Engineer: The target is a nuclear transport factor 2 family protein from the Terrabacteria group, possibly a single domain of it.

Target: MSLLADHVRRFNEGVRTGDFSTMAAAFTEDAEMHFEGVPAGPFLGRDAIEAAYREQPPDDEVEIIGSEERDGVVIARYAWRRDNGRKAGEMRLYPRNRHIRKLVVTFE

Starting antibody Fv: VH: EVQLVESGGGLVQPGGSLRLSCAASGFTFSRYNMHWVRQAPGKGLEWVAYINPRSGSTSYADSVKGRFTISADTSKNTAYLQMNSLRAEDTAVYYCARSDSGLPFGSWLAYWGQGTLVTVSS VL: DIQMTQSPSSLSASVGDRVTITCRASQSVVIFVAWYQQKPGKAPKLLIYSSNRLQSGVPSRFSGSRSGTDFTLTISSLQPEDFATYYCQQDLYPPYTFGQGTKVEIK

In silico complex, binder last:
């Protein structure tokens, strides 16, 4: 029932269906999504986040292999499901109310 | 089964035009970006262009900007490459390909057609 | 544009050999490098994507790795069907440039 678990479930539903609108609706209208190391700017706003996933829909699901909360920020390690639990990176989830205000994704 | 079938290649004189088609089947066409990649005889691979069929978003290699136009018709599950002002260096096998993605960027070419030959010669 | 510098341009090897091909990106592409195999007269075939993820149906003797901007394709035990030309490609943002290719030949 955590905001993190709901995000992962909605992301994985989007992978299965090709429709990420439910995932995007869990972000605040002014939310930010950052991918560390990418030279392009972050995706700013719920509509931009959904548009990014519509432009290039992911084709693999993720699972959480560990998480902690620090000062209201959820820090999670994730793996691609096809990779048998090998760490793919981290997510840092900044909630606001019951929505996601900011998500930072890393990859290794 | 994902299938991509190119057509429309042939012999054309310099300065001429040619339109290539890539008929797609076995997947929801609008969910994926479509690409053209070419290979000159005896040479390596060169990425040419992509299109997102849902949004119409496109990008081109500098070597073809202003001369080539990629387009898509989602009702026909077909991508096109309009090639104008053709030059001898455009002689190549042209492949269409479908990209997959793991994040909202990243664009690896998971499925390829068998290619169609374009020869630009006097 | 991001340039992908692939080495060697060719190599000779025997069945059973361990083969390593490298590709260097001119700037960071994070993990976004794919590897393709191409046999004469055939379309390229995806082997590895996102530096180290194996495409479905590709034998486990193929693997990929990354160190900074240096990317490596490894074939742990070369088989007769692996004699081909191999290409790396950065796929972070367009133009999605390829390396020059590495031809793997029978010794």

What is the site like?

Analyst: It combines a hydrophobic patch, including F35, Y53, W80 and F107, with acidic loop residues D59, D60 and D83. The antibody's heavy CDR-H3 lies across the patch, and light CDR-L1 meets target F107. Antibody residues are marked heavy or light and numbered sequentially along each chain. Every structure and binding change here is a computed prediction, with no laboratory measurement behind it.

Engineer: Take the starting design as the template. Does light F32P favour or disfavour complex formation?

Analyst: It is predicted to disfavour it strongly. Light F32 packs against target F107, and the mutant has no reliable pose. Proline probably removes useful aromatic contact and may distort CDR-L1.

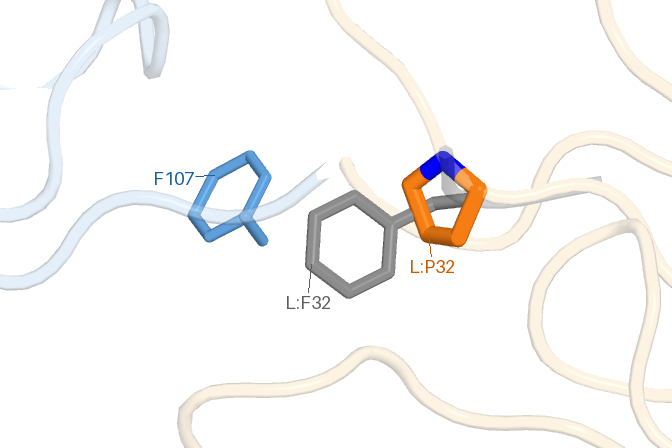
Light F32P on the template's pose near target F107, with the old side chain gray, the new one orange and target residues blue. Throughout, dashed lines are the polar contacts of just the one model drawn; a bond that most other predictions lack is treated as absent in the text.

Engineer: Does light L92N make a better or a worse binder?

Analyst: A much worse one, by prediction, with no dependable pose. Light L92 only grazes target V38 and P39, so its contacts hardly explain the loss.

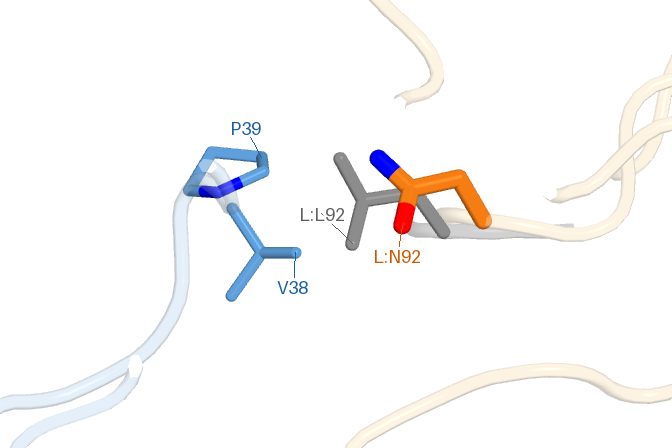
Light L92N beside target V38 and P39.

Engineer: Does the heavy G102R mutant bind more tightly than the template?

Analyst: Yes, it is modelled as tighter and becomes the template. Glycine barely reaches target P58 and W80. Arginine packs against W80 and forms salt bridges with D60 and D83, while light R53 gives up its D60 and W80 contacts. Matching the acidic pair seems to outweigh having target R82 nearby.

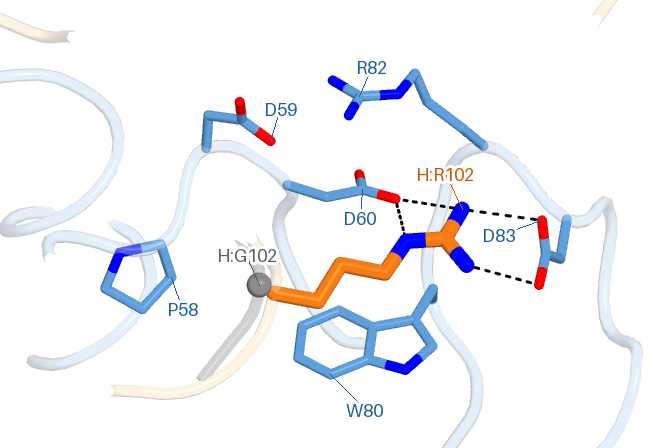
Heavy G102R among target D60, W80, R82 and D83.

Engineer: Would heavy P104N bind better or worse?

Analyst: Far worse in the prediction, which settles on no clear pose. Proline rests against target F35, A52 and Y53. Asparagine is probably a poor substitute because it is both more flexible and polar.

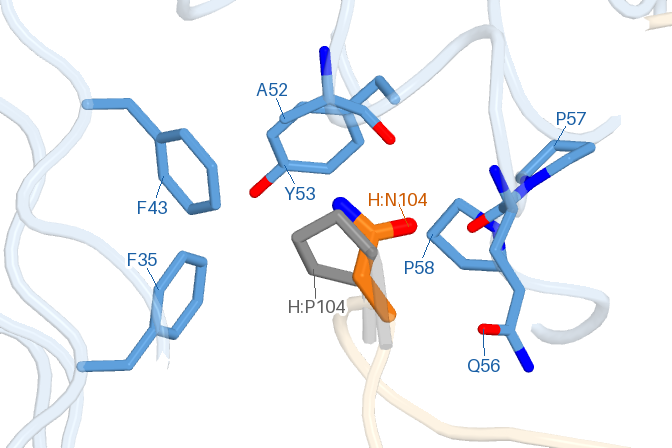
Heavy P104N near target F35, A52 and Y53.

Engineer: Is the complex favoured by heavy R102Y/P104I?

Analyst: No, it is predicted to be disfavoured. Tyrosine hydrogen-bonds to target W80 and the A88 backbone, and isoleucine extends the packing to F43, Q56 and P58. But the arginine's salt bridges go, as does the backbone bond between heavy S101 and target D59. Either edit could be responsible.

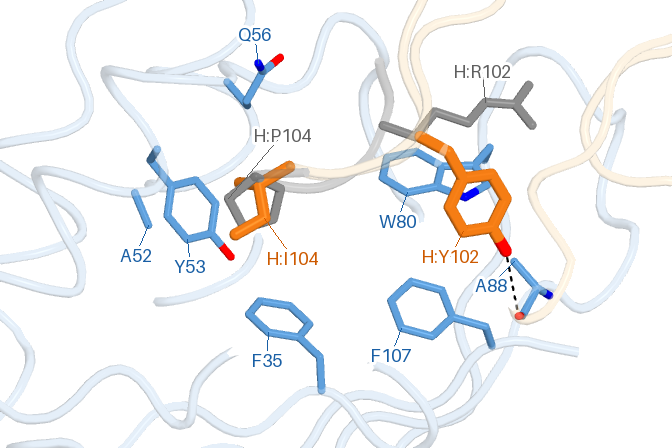
Heavy R102Y/P104I with target F35, Y53, W80 and A88.

Engineer: Is heavy Y32N a better or a worse binder?

Analyst: Neither; it is computed to be comparable, so the template stays. Packing against target D59 gives way to a hydrogen bond, and heavy R98 gains a salt bridge to that same aspartate, with no evident net benefit.

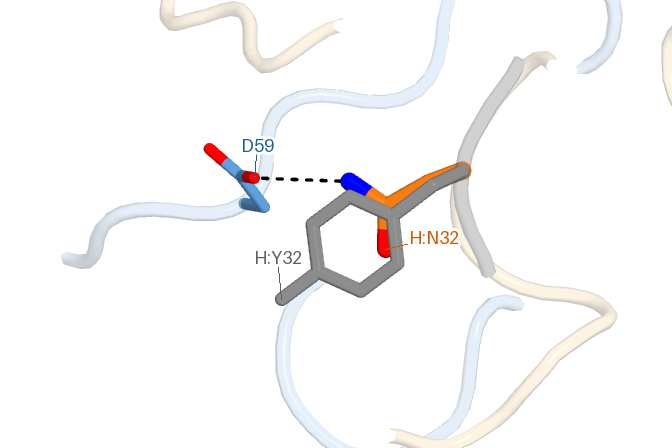
Heavy Y32N next to target D59.

Engineer: Does heavy D100P bind more tightly?

Analyst: No, much less tightly in the model. The aspartate packs against target D59 despite their shared charge, whereas proline scarcely meets it. The pose shifts, and heavy R31 loses target R16 and T17. The aspartate may support the loop's shape.

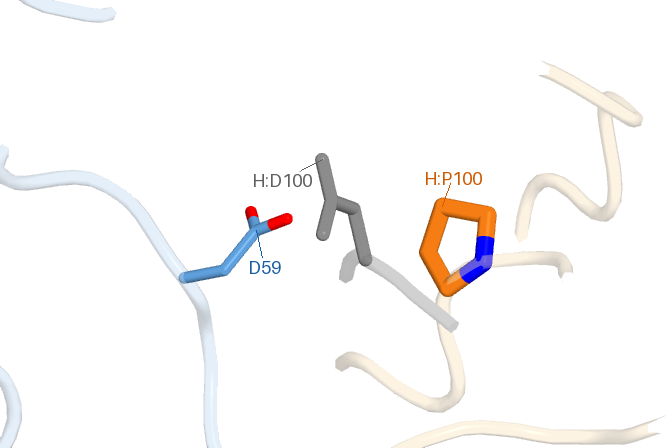
Heavy D100P next to target D59.

Engineer: Would heavy L103F/light Y49F bind better or worse?

Analyst: Better, as predicted, and both edits enter the template. Heavy F103 meets the same target residues as leucine, F35, W80 and F107, and its ring plausibly fits that aromatic cluster more fully. Light position 49, in the framework, loses a faint contact with target D83. Neither edit appears alone, so the credit cannot be assigned.

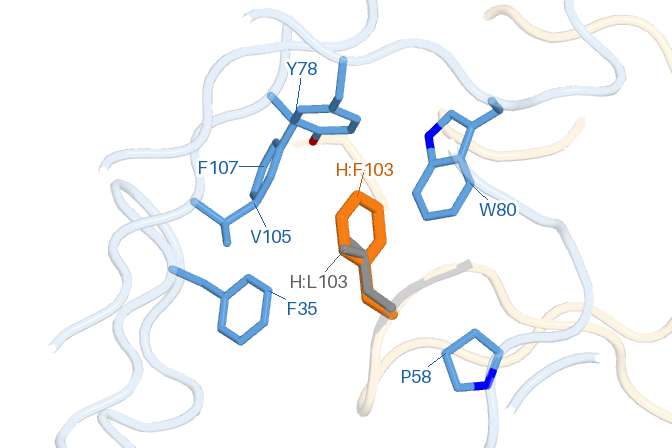
Heavy L103F among target F35, W80 and F107.

Engineer: Does heavy R31S/light Y96R favour or disfavour the complex?

Analyst: Neither; predicted formation is about unchanged, and the template stays. Serine gives up the arginine's contacts with target R16, T17 and G18. Light R96 hydrogen-bonds to target Q56, which the tyrosine only brushes. A loss and a gain may be cancelling.

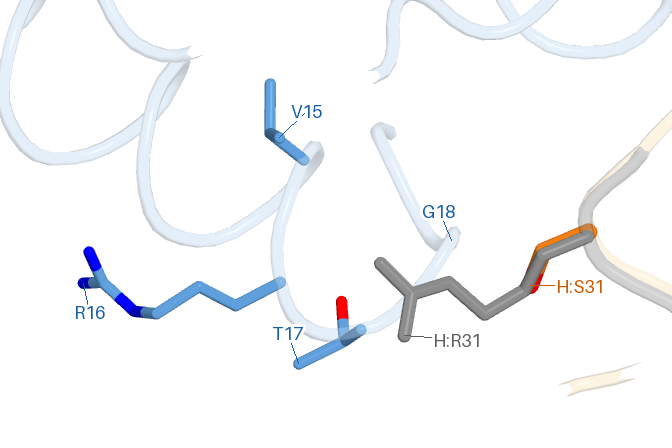
Heavy R31S near target R16, T17 and G18.

Engineer: What kind of binder does heavy S101V/F103W make, better or worse?

Analyst: A comparable one in the model, so neither edit is kept. Valine retains the backbone bond to target D59 and adds packing on Q56, P57 and P58. Tryptophan retains the aromatic contacts and hydrogen-bonds to target Y78. There seems to be room for both, without a clear reward.

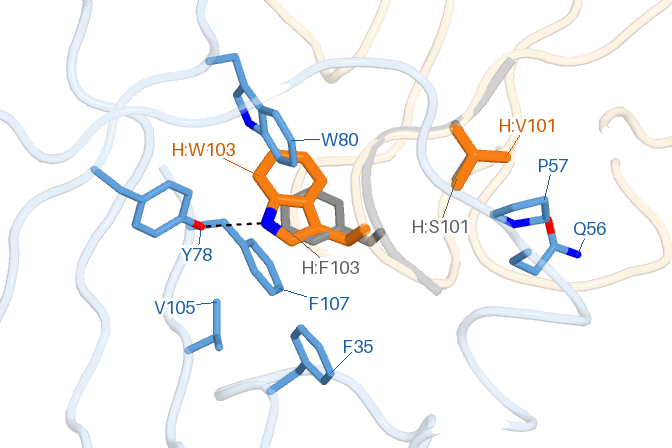
Heavy S101V/F103W with target F35, Q56, P57, Y78 and W80.

Engineer: Does heavy P104M bind more tightly than the template?

Analyst: No, its predicted binding is far weaker. Methionine keeps proline's hydrophobic partners and reaches target Q56, but heavy N33 loses its bond to the target E55 backbone, and heavy R98 its salt bridge to D59. Hydrophobic contact apparently cannot replace proline's shape.

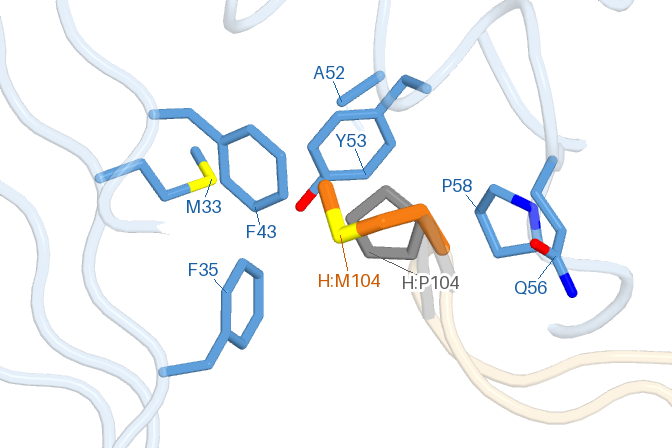
Heavy P104M among target F35, F43, A52, Y53 and Q56.

Engineer: Would light V30D bind better or worse?

Analyst: Better, according to the prediction, and it joins the template. Valine packs on target V38 and F107, aspartate on G37 and V38. Light F32 gains V38, and heavy S101 adds hydrogen bonds to target P57 and D59, though heavy R98 loses its salt bridge. The new charge has no evident partner, so the benefit may be indirect.

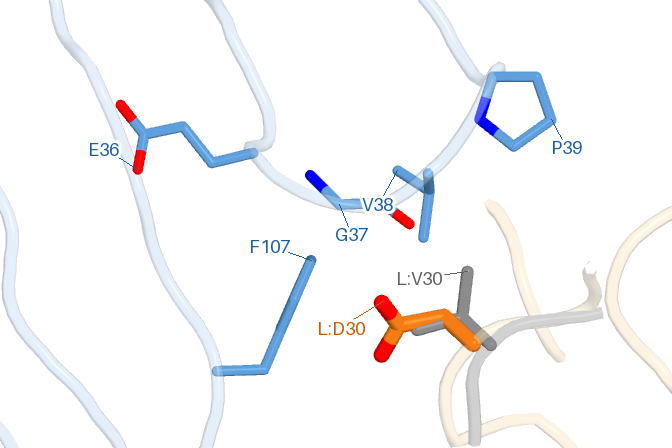
Light V30D beside target G37, V38 and F107.

Engineer: Is complex formation favoured by heavy F103I?

Analyst: No, it is heavily disfavoured in the model, leaving no trustworthy pose. Phenylalanine lies against target F35, W80 and F107, as leucine and tryptophan do. Isoleucine alone among these branches right next to the backbone, which may spoil the loop's fit.

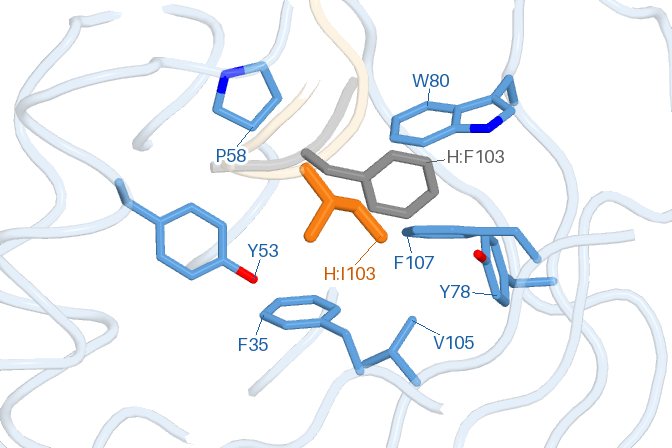
Heavy F103I among target F35, W80 and F107.

Engineer: Does heavy R102G give a better or a worse binder?

Analyst: A far worse one, by prediction. Returning to glycine removes the salt bridges to target D60 and D83 and most contact with W80. This supports the arginine being an anchor in its own right.

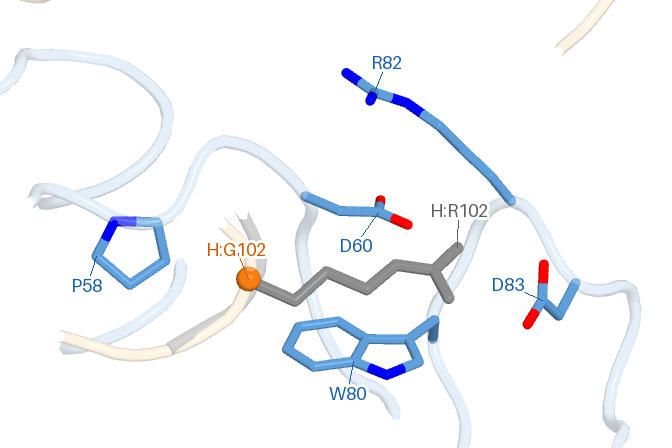
Heavy R102G near target D60, W80 and D83.

Engineer: Does heavy P104F bind more tightly?

Analyst: No, it is expected to bind much less tightly. Phenylalanine adds target F43 and Q56 to proline's partners, but heavy N33, N52 and R54 all lose contacts. Every replacement so far gives up proline's compact, backbone-constraining ring, which is the likeliest common cause.

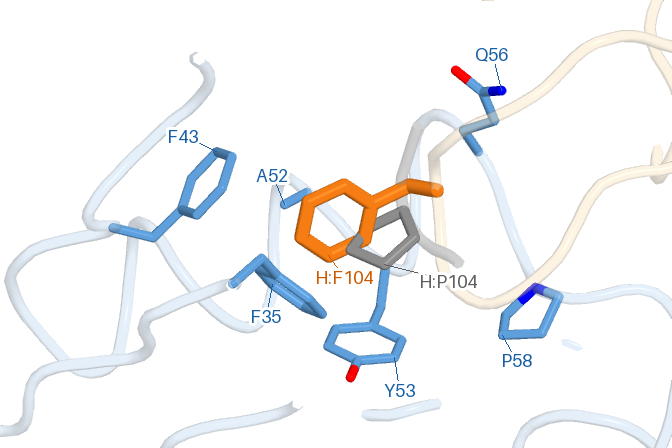
Heavy P104F among target F35, F43, Y53 and Q56.

Engineer: Would heavy D100K bind better or worse?

Analyst: Much worse, as modelled, with no convincing pose. Lysine might seem a natural partner for target D59, which the aspartate packs against. Since proline also fares badly here, a structural role for aspartate seems to matter more than the apparent charge conflict.

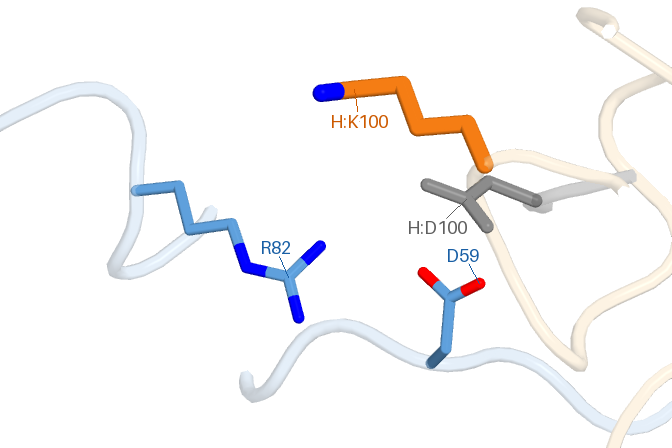
Heavy D100K on the template's pose near target D59 and R82.

Engineer: Does light Y96S favour or disfavour the complex?

Analyst: The prediction disfavours it strongly and finds no reliable pose. Tyrosine makes only marginal contact with target Q56, which explains little. Arginine is tolerated here alongside heavy R31S, so a large side chain may be needed to support the neighbouring loops.

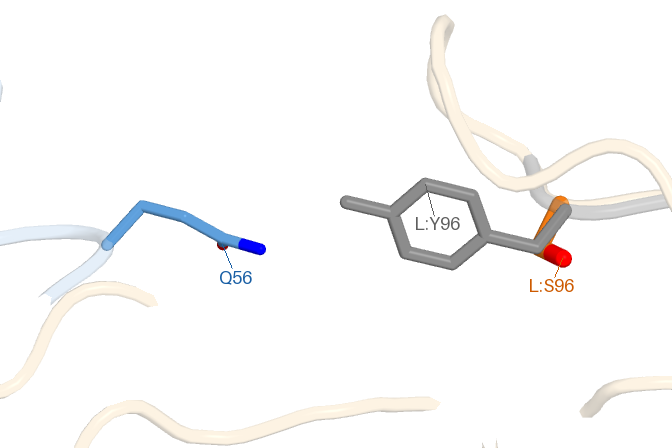
Light Y96S on the template's pose near target Q56.

Engineer: Which design comes out best overall?

Analyst: The one carrying heavy G102R/L103F and light V30D/Y49F. It is predicted to bind far better than the start, with a confidently modelled interface.

Final sequence: VH: EVQLVESGGGLVQPGGSLRLSCAASGFTFSRYNMHWVRQAPGKGLEWVAYINPRSGSTSYADSVKGRFTISADTSKNTAYLQMNSLRAEDTAVYYCARSDSRFPFGSWLAYWGQGTLVTVSS VL: DIQMTQSPSSLSASVGDRVTITCRASQSVDIFVAWYQQKPGKAPKLLIFSSNRLQSGVPSRFSGSRSGTDFTLTISSLQPEDFATYYCQQDLYPPYTFGQGTKVEIK

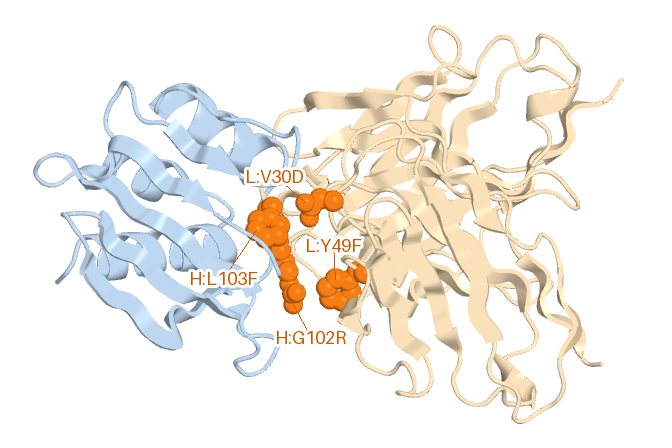
The final complex, with the target pale blue, the antibody pale orange and side chains that differ from the start as orange spheres.

Engineer: What does this target want from a binder?

Analyst: The predictions favour a CDR-H3 that serves both the acidic loops and the hydrophobic patch. That means arginine at heavy 102 for target D60 and D83, an aromatic ring at heavy 103 for F35, W80 and F107, and proline at heavy 104 against F35, A52 and Y53. Heavy F105 extends the packing, and the heavy 101 backbone pairs with target D59. On the light chain, they favour aspartate at 30 and phenylalanine at 32, beside target V38.

They disfavour isoleucine at heavy 103, proline at light 32, and replacing heavy P104 even for wider contact. They also warn against judging a residue by its contacts alone: heavy D100 looks mismatched, and light L92 and Y96 look peripheral, yet proline or lysine at the first, asparagine at the second and serine at the third all sharply weaken predicted binding.